# Editing a nanobody against an archaeal Mrr domain-containing protein

The target, from an archaeal restriction endonuclease type IV Mrr domain-containing protein: MSRGSLIELASKYFRQNGYTIEKDAVLEGISGLPRKFDMVIRKGKEQHSVWIKDWKRTVGVNIVINMDKASEDVGFPKPVMISDKFSGHAKAYANRRGITLLSKRQILRMLG

The starting binder, a 116-residue nanobody: QVQLVESGGGLVQPRGSLRLSCAASGFSNSAVLMSWYRQAPGKEREMVSTIETFDDNTNYSDSVKGRFTISRDNAKNTVYLHMNSLKPEDTAVYYCNADTLDDDPWGQGTQVTVSS

Predicted complex (target, then binder):
Amino acid sequence: MSRGSLIELASKYFRQNGYTIEKDAVLEGISGLPRKFDMVIRKGKEQHSVWIKDWKRTVGVNIVINMDKASEDVGFPKPVMISDKFSGHAKAYANRRGITLLSKRQILRMLG
Amino acid sequence: QVQLVESGGGLVQPRGSLRLSCAASGFSNSAVLMSWYRQAPGKEREMVSTIETFDDNTNYSDSVKGRFTISRDNAKNTVYLHMNSLKPEDTAVYYCNADTLDDDPWGQGTQVTVSS
Repeated sequence: MSRGSLIELASKYFRQNGYTIEKDAVLEGISGLPRKFDMVIRKGKEQHSVWIKDWKRTVGVNIVINMDKASEDVGFPKPVMISDKFSGHAKAYANRRGITLLSKRQILRMLG
Repeated sequence: QVQLVESGGGLVQPRGSLRLSCAASGFSNSAVLMSWYRQAPGKEREMVSTIETFDDNTNYSDSVKGRFTISRDNAKNTVYLHMNSLKPEDTAVYYCNADTLDDDPWGQGTQVTVSS
């Protein structure tokens, strides 16, 4: 990685955009289950749960669905997933559900 | 494949205004950055303005700050460039660019000419 780990790149991007970051968040869901997120980011009234998959393989739709379910359980709208590559099905699901998918390349471009 | 179509270019008098539109069609995977670039004769393509779709954060080149405004319509995957106080130096072909998860497509461009 040219600028450090994906979690550190994502942190820099979110801070640049005015978010505060809670890393390694564990929240109790409405279901009573603990839900883990790599980050929870906050700006004003906005709250977003974040999963980060710092790996080379393509993220499949099941992983995005699992994040979506975890985010719904804690009442956080518009979750974010960050990885290198996403499958076509993952992208389609995310678009329908209002989930933001960010790639490492896109984060690097936006950090400029 | 995402296709970008620019429109709204034309001939305008100095201090005039124009609104450019960039419509995305085909597969749109929630482009995370939409941009306007321009290229004047004999010059390299340069960034004019960008908008990040996650939180609508905008950026402008120094040459257009205060005169141009980028905005977008969430429902239509359409980006606008509102150009005010136009100068002959703004004469260029204006290009739309999208940063999608798969690629970084460009439109064909729309000519803006500001008479001197």

Residues are numbered sequentially along each chain, not by an antibody scheme. All the complexes here are computed models, and the binding outcomes are predictions drawn from them, not measurements.

The site has two main regions. The nanobody's CDR2 loop meets a largely hydrophobic patch formed by target Y19, I41, H48, V80 and T100, with Y13, N17 and K43 offering polar contacts nearby. CDR3 lies against target F86 and L101 and the positively charged K91, R105 and R109, while CDR1 touches the target helix carrying Q106 and M110. Both chains have a T100 and an L101, so target residues are flagged as such.

Each step starts from the parent sequence, meaning the best design so far.

## Step 1: N29S

Binder N29, in CDR1, has no consistent contact with the target. N29S likely makes the nanobody a much tighter binder than the starting design, and it becomes the parent sequence.

Serine finds no lasting partner either. Elsewhere, binder L33 gains contact with target M110, and binder E52 settles against target Y13 and hydrogen-bonds to N17. The smaller side chain may help indirectly, by changing how the loops sit.

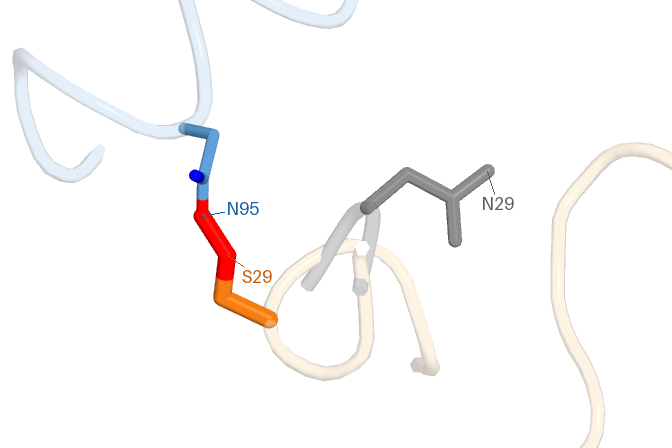
N29S near target N95, with the old binder overlaid on the new pose, the old side chain in gray, the new one in orange and the target residue in blue. The close-ups each come from a single predicted structure, whose polar contacts are dashed; the text counts only contacts that most of the models share.

## Step 2: L101V

Binder L101, in CDR3, nestles against target F86, K91 and L101. In the prediction, L101V seems to hurt binding badly, so leucine stays.

The variant cannot be placed reliably on the target, leaving no new contacts to inspect. Valine is shorter and branches closer to the backbone, so it may fail to reach the surface that leucine covers.

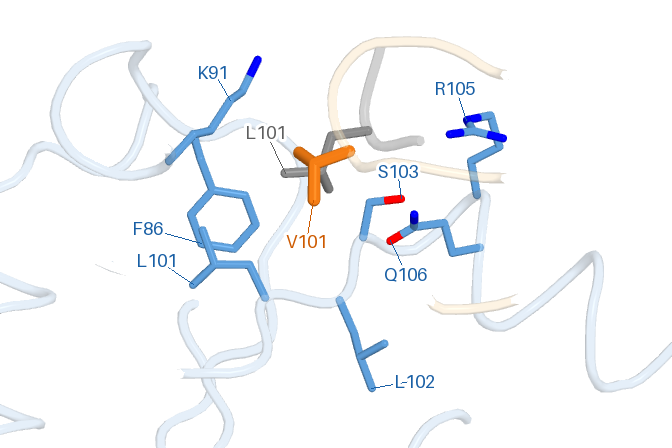
Binder L101V among target F86, K91, L101 and their neighbors.

## Step 3: N57K

Binder N57, in CDR2, hydrogen-bonds to target N17. Against the parent sequence, the N57K variant wins on predicted affinity and is carried forward.

Lysine keeps that bond, while binder L33 loses contact with target M110 and binder D55 loses a hydrogen bond to target Y19. These contacts do not explain the gain.

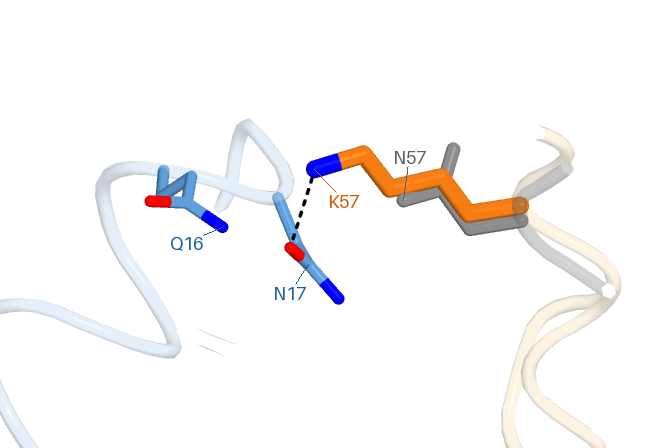
N57K beside target Q16 and N17.

## Step 4: F54L

Binder F54, in CDR2, rests against target Y19, I41, H48, K78, V80 and T100, and makes a backbone hydrogen bond with K78. Swapping in F54L is expected to leave a much weaker binder, and the parent sequence stands.

Leucine reaches only target Y19, H48 and T100, and the backbone bond disappears. It is still hydrophobic, but probably too small to cover the patch as a broad aromatic ring does.

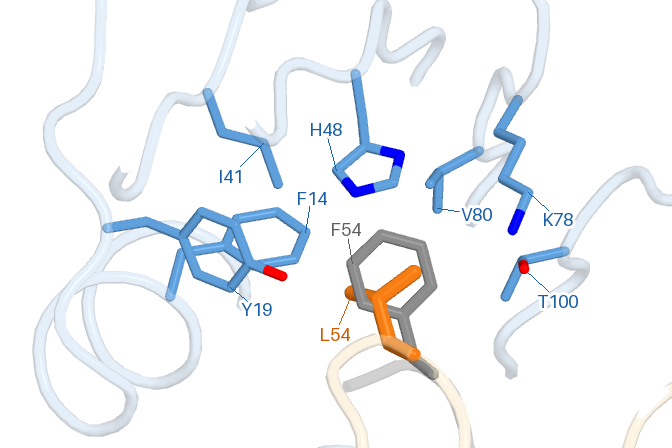
F54L with target F14, Y19, I41, H48, K78, V80 and T100.

## Step 5: D99L

Binder D99, in CDR3, forms salt bridges with target R105 and R109 and a hydrogen bond with Q106. D99L likely makes binding neither tighter nor looser, and it is not adopted.

Leucine gives up the salt bridges but lies against target Q106, R109 and M110, with a backbone hydrogen bond to Q106. The added nonpolar contact may roughly repay the lost charge pairing.

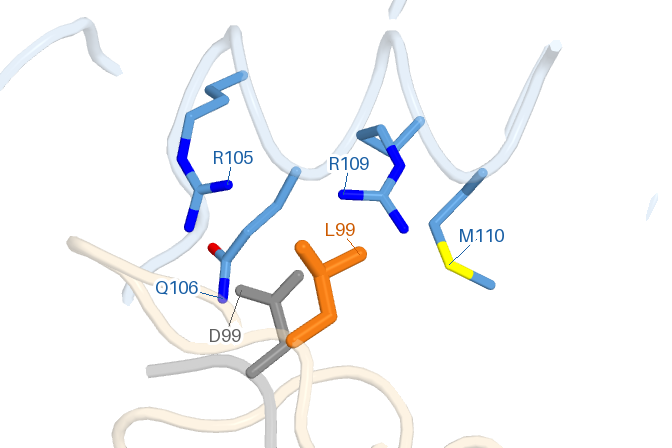
D99L alongside target R105, Q106, R109 and M110.

## Step 6: L101V

This replacement now comes in a parent sequence carrying K57, where binder L101 still touches target F86, K91 and L101. L101V again seems to hurt modeled binding severely and is dropped.

Once more, no dependable bound arrangement emerges. The repeat supports the idea that leucine's reach or shape matters here.

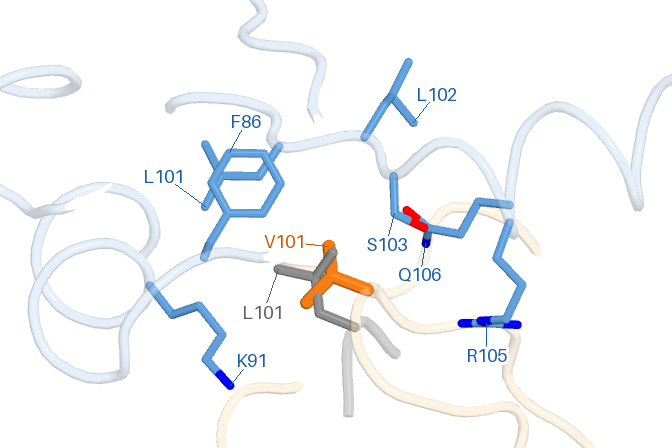
Binder L101V with nearby target residues, including F86, K91 and L101.

## Step 7: D102S

Binder D102, in CDR3, forms a salt bridge with target K91. Against the parent sequence, D102S loses on predicted affinity, so aspartate remains.

Serine still hydrogen-bonds to target K91. A neutral hydroxyl is probably a poorer partner for this lysine than a negatively charged carboxylate.

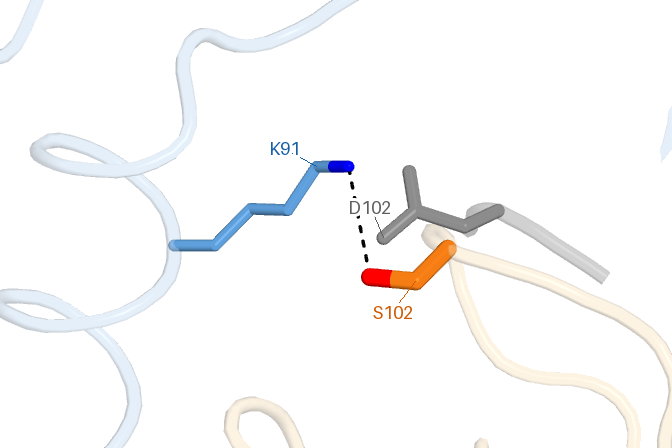
D102S next to target K91.

## Step 8: S30T/F54L

Binder S30, in CDR1, only grazes target N95, while binder F54 covers the hydrophobic patch. Swapping in S30T/F54L is predicted to weaken binding greatly, and neither replacement is kept.

T30 gains contact with target K91 and a backbone hydrogen bond with Q106, but L54 retains only target Y19. Since F54L fares so poorly alone, it could account for the loss. The effect of S30T is unresolved.

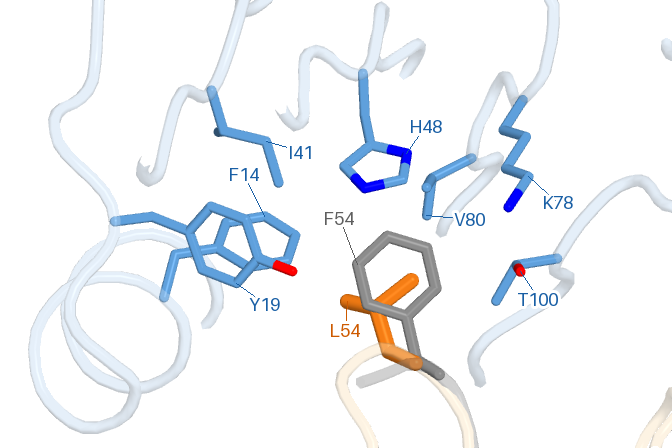
The F54L replacement of this pair, with target residues including Y19, I41, H48 and V80.

## Step 9: S28K/V32A

Both positions lie in CDR1. Binder S28 has no regular partner, and V32 touches target L102, Q106 and M110. S28K/V32A likely makes a tighter binder, and both replacements join the parent sequence.

K28 just brushes target K91 and A92, while the smaller A32 keeps target Q106 and M110. Binder S29 now meets target K91, binder L101 reaches target S103, and binder D99 adds a backbone hydrogen bond with target Q106. The loops may be seating more closely, though neither replacement can be credited alone.

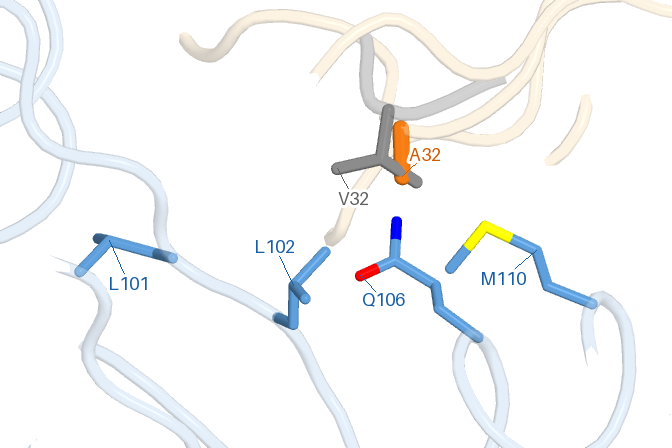
V32A with target L101, L102, Q106 and M110.

## Step 10: T100D

Binder T100, in CDR3, makes backbone hydrogen bonds with target R105 and Q106. By the prediction, T100D seems to hurt binding, so threonine stays.

Aspartate loses those bonds and only skims target Q106. A negative charge might look attractive near an arginine, but this one may disturb the loop shape that aligns the backbone.

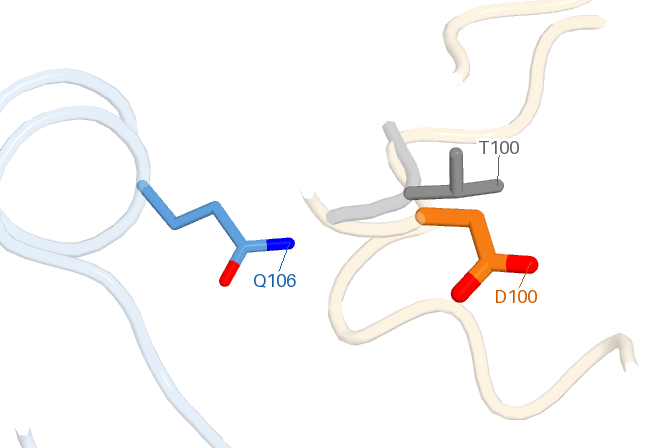
Binder T100D near target Q106.

## Step 11: D104N

Binder D104, in CDR3, forms a salt bridge with target R109. The D104N variant roughly ties on predicted affinity, leaving the parent sequence unchanged.

Asparagine is similar in size but neutral, and makes only glancing contact with target R105 and R109. This salt bridge appears to contribute little, perhaps because binder D99 also pairs with that arginine.

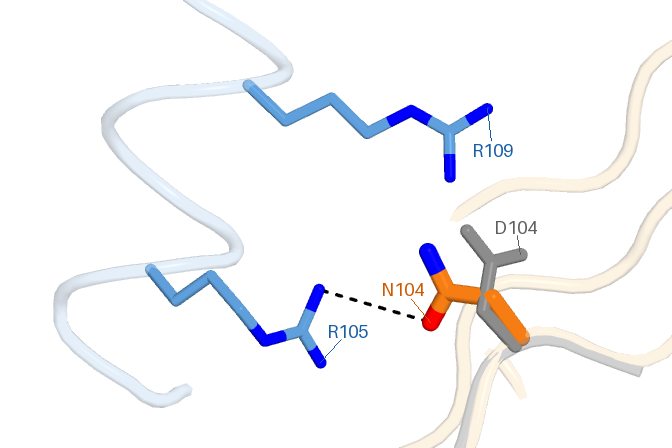
D104N beside target R105 and R109.

## Step 12: D99E

Binder D99 pairs with target R105 and R109 and hydrogen-bonds to Q106. Swapping in D99E, which lengthens the side chain by one carbon, is expected to leave a weaker binder. It is not kept.

Glutamate retains the salt bridge to target R105 but not to R109, and binder N97 loses its hydrogen bond to target R109. Since leucine is tolerated here with no salt bridges at all, the likelier problem is extra length unsettling the neighbors.

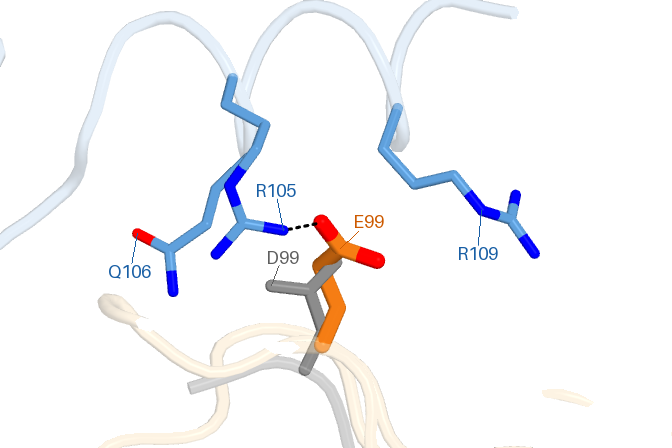
D99E with target R105, Q106 and R109.

## Step 13: E52T/F54L

Binder E52, in CDR2, hydrogen-bonds to target Y13 and N17 and leans on Y13 and M110. Nearby, binder F54 occupies the hydrophobic patch. E52T/F54L likely makes a far looser binder, and the pair is discarded.

T52 holds no persistent contact, L54 keeps only target V80 and T100, and binder D55 and K57 lose their bonds to target N17. Much of CDR2's hold appears to slip, although F54L alone could explain the outcome.

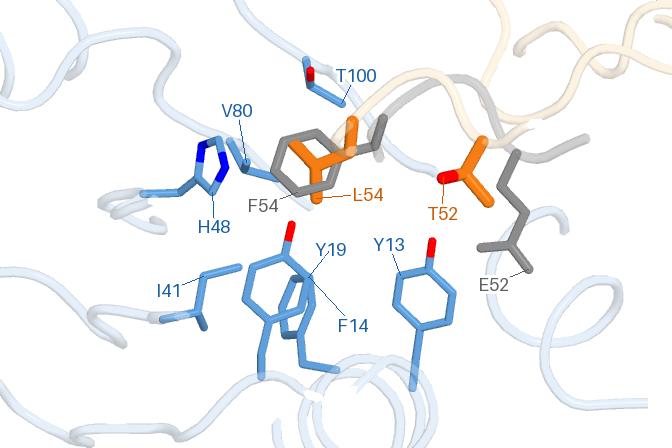
E52T/F54L with target residues including Y13, Y19, V80 and T100.

## Step 14: S29L

Binder S29 rests against target K91 in the parent sequence. S29L seems to hurt computed binding sharply, so serine is retained.

Leucine makes no stable contact, binder A32 comes away from target Q106 and M110, and binder F54 loses its backbone bond with target K78. With both asparagine and leucine faring much worse than serine, a small residue here may be what lets CDR1 settle.

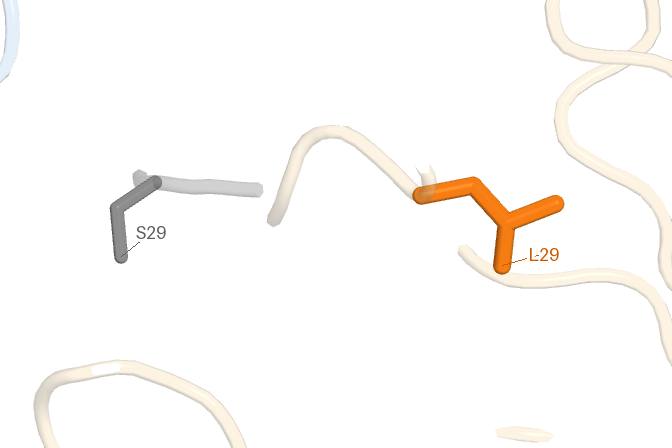
S29L, with the old binder overlaid on the new pose and no target residue close enough to draw.

## Step 15: F54V/T100Q

Binder F54 spans the patch around target Y19 and V80, and binder T100 makes backbone bonds with target R105 and Q106. Against the parent sequence, F54V/T100Q loses heavily on predicted affinity and is set aside.

The model offers no trustworthy placement for this variant. Valine is even smaller than leucine, which makes position 54 a plausible cause, but the two effects cannot be separated.

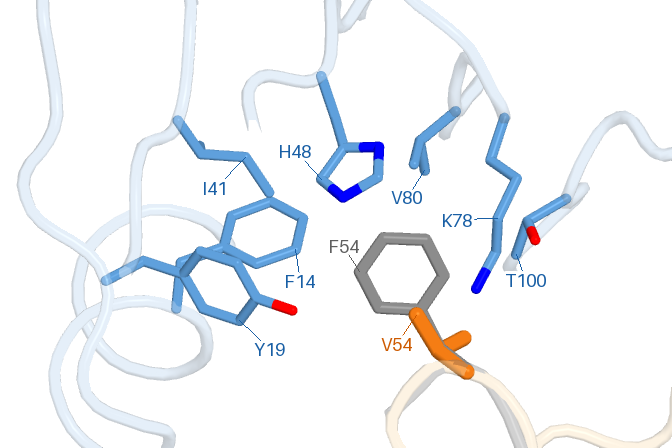
F54V overlaid on the earlier design's pose, near target residues including Y19, I41, H48 and V80.

## Step 16: D55M

Binder D55, in CDR2, forms a salt bridge with target K43 and a hydrogen bond with N17. Swapping in D55M is predicted to leave a much weaker binder, so aspartate stays.

Methionine lies against target Y13, N17 and Y19 but makes neither polar bond. Binder E52 also loses its bond to target N17, and binder F54 its backbone bond to target K78. Nonpolar contact apparently cannot replace a polar network that helps position CDR2.

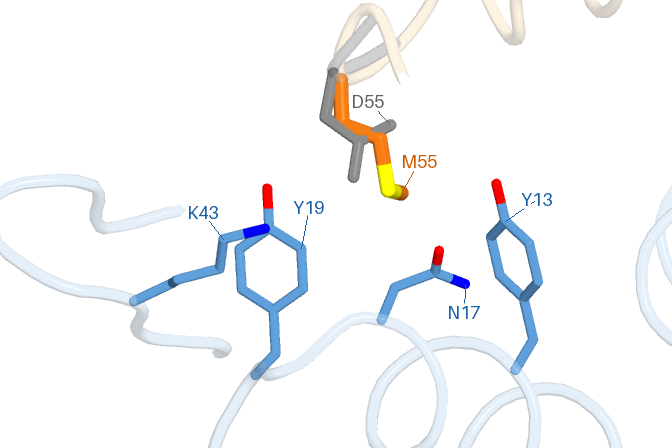
D55M among target Y13, N17, Y19 and K43.

## Step 17: E52V

Binder E52 combines hydrogen bonds to target Y13 and N17 with close contact to Y13 and M110. E52V likely makes a looser binder, and the parent sequence holds.

Valine still touches target Y13 and M110, but the hydrogen bonds vanish, as does the salt bridge from binder D55 to target K43. Glutamate's polar tip seems to matter beyond the surface it covers.

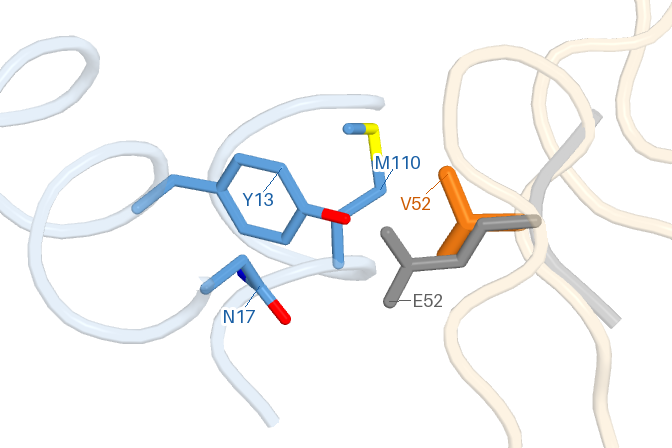
E52V with target Y13, N17 and M110.

## Step 18: T100N/D102V

Binder T100 supplies backbone bonds with target R105 and Q106, and binder D102 pairs with target K91. T100N/D102V seems to hurt predicted binding greatly, and neither replacement is adopted.

The bound position is too uncertain to read contacts from. Valine cannot form a salt bridge and asparagine may alter the loop, but their separate contributions are unknown.

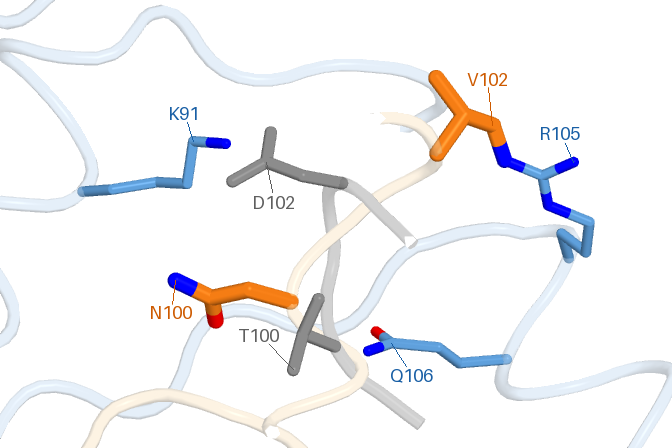
Binder T100N/D102V near target K91, R105 and Q106.

## The final design: S28K/N29S/V32A/N57K

The best design overall: QVQLVESGGGLVQPRGSLRLSCAASGFKSSAALMSWYRQAPGKEREMVSTIETFDDKTNYSDSVKGRFTISRDNAKNTVYLHMNSLKPEDTAVYYCNADTLDDDPWGQGTQVTVSS

It is predicted to bind far better than the starting nanobody, and its interface is modeled with confidence.

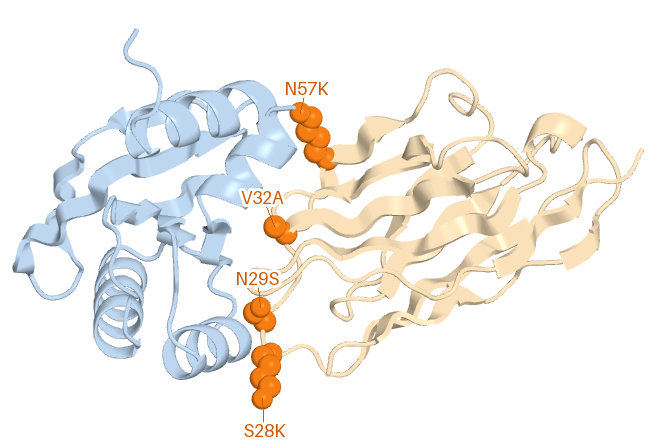
The whole final complex, with the target in pale blue, the binder in pale orange and side chains that differ from the start as orange spheres.

## What this target wants from a binder

The predictions favor two hydrophobic anchors: an aromatic F54 on the patch around target Y19, I41, H48 and V80, and a leucine at binder position 101 against target F86, K91 and L101. Every variant that shrinks either one fares much worse.

Around these anchors, they favor acidic side chains with specific partners: binder E52 with target Y13 and N17, binder D55 with target K43, and binder D102 with target K91. Threonine is preferred at binder position 100, where backbone bonds link CDR3 to the target helix. Charge appears less important opposite target R109, since binder position 104 tolerates asparagine and position 99 tolerates leucine.

The models also prefer a small serine at binder position 29, lysine at 57, and K28 together with A32. They argue against bulk at 29, the longer glutamate at 99, aspartate at 100, and trading the polar bonds at 52 or 55 for hydrophobic contact.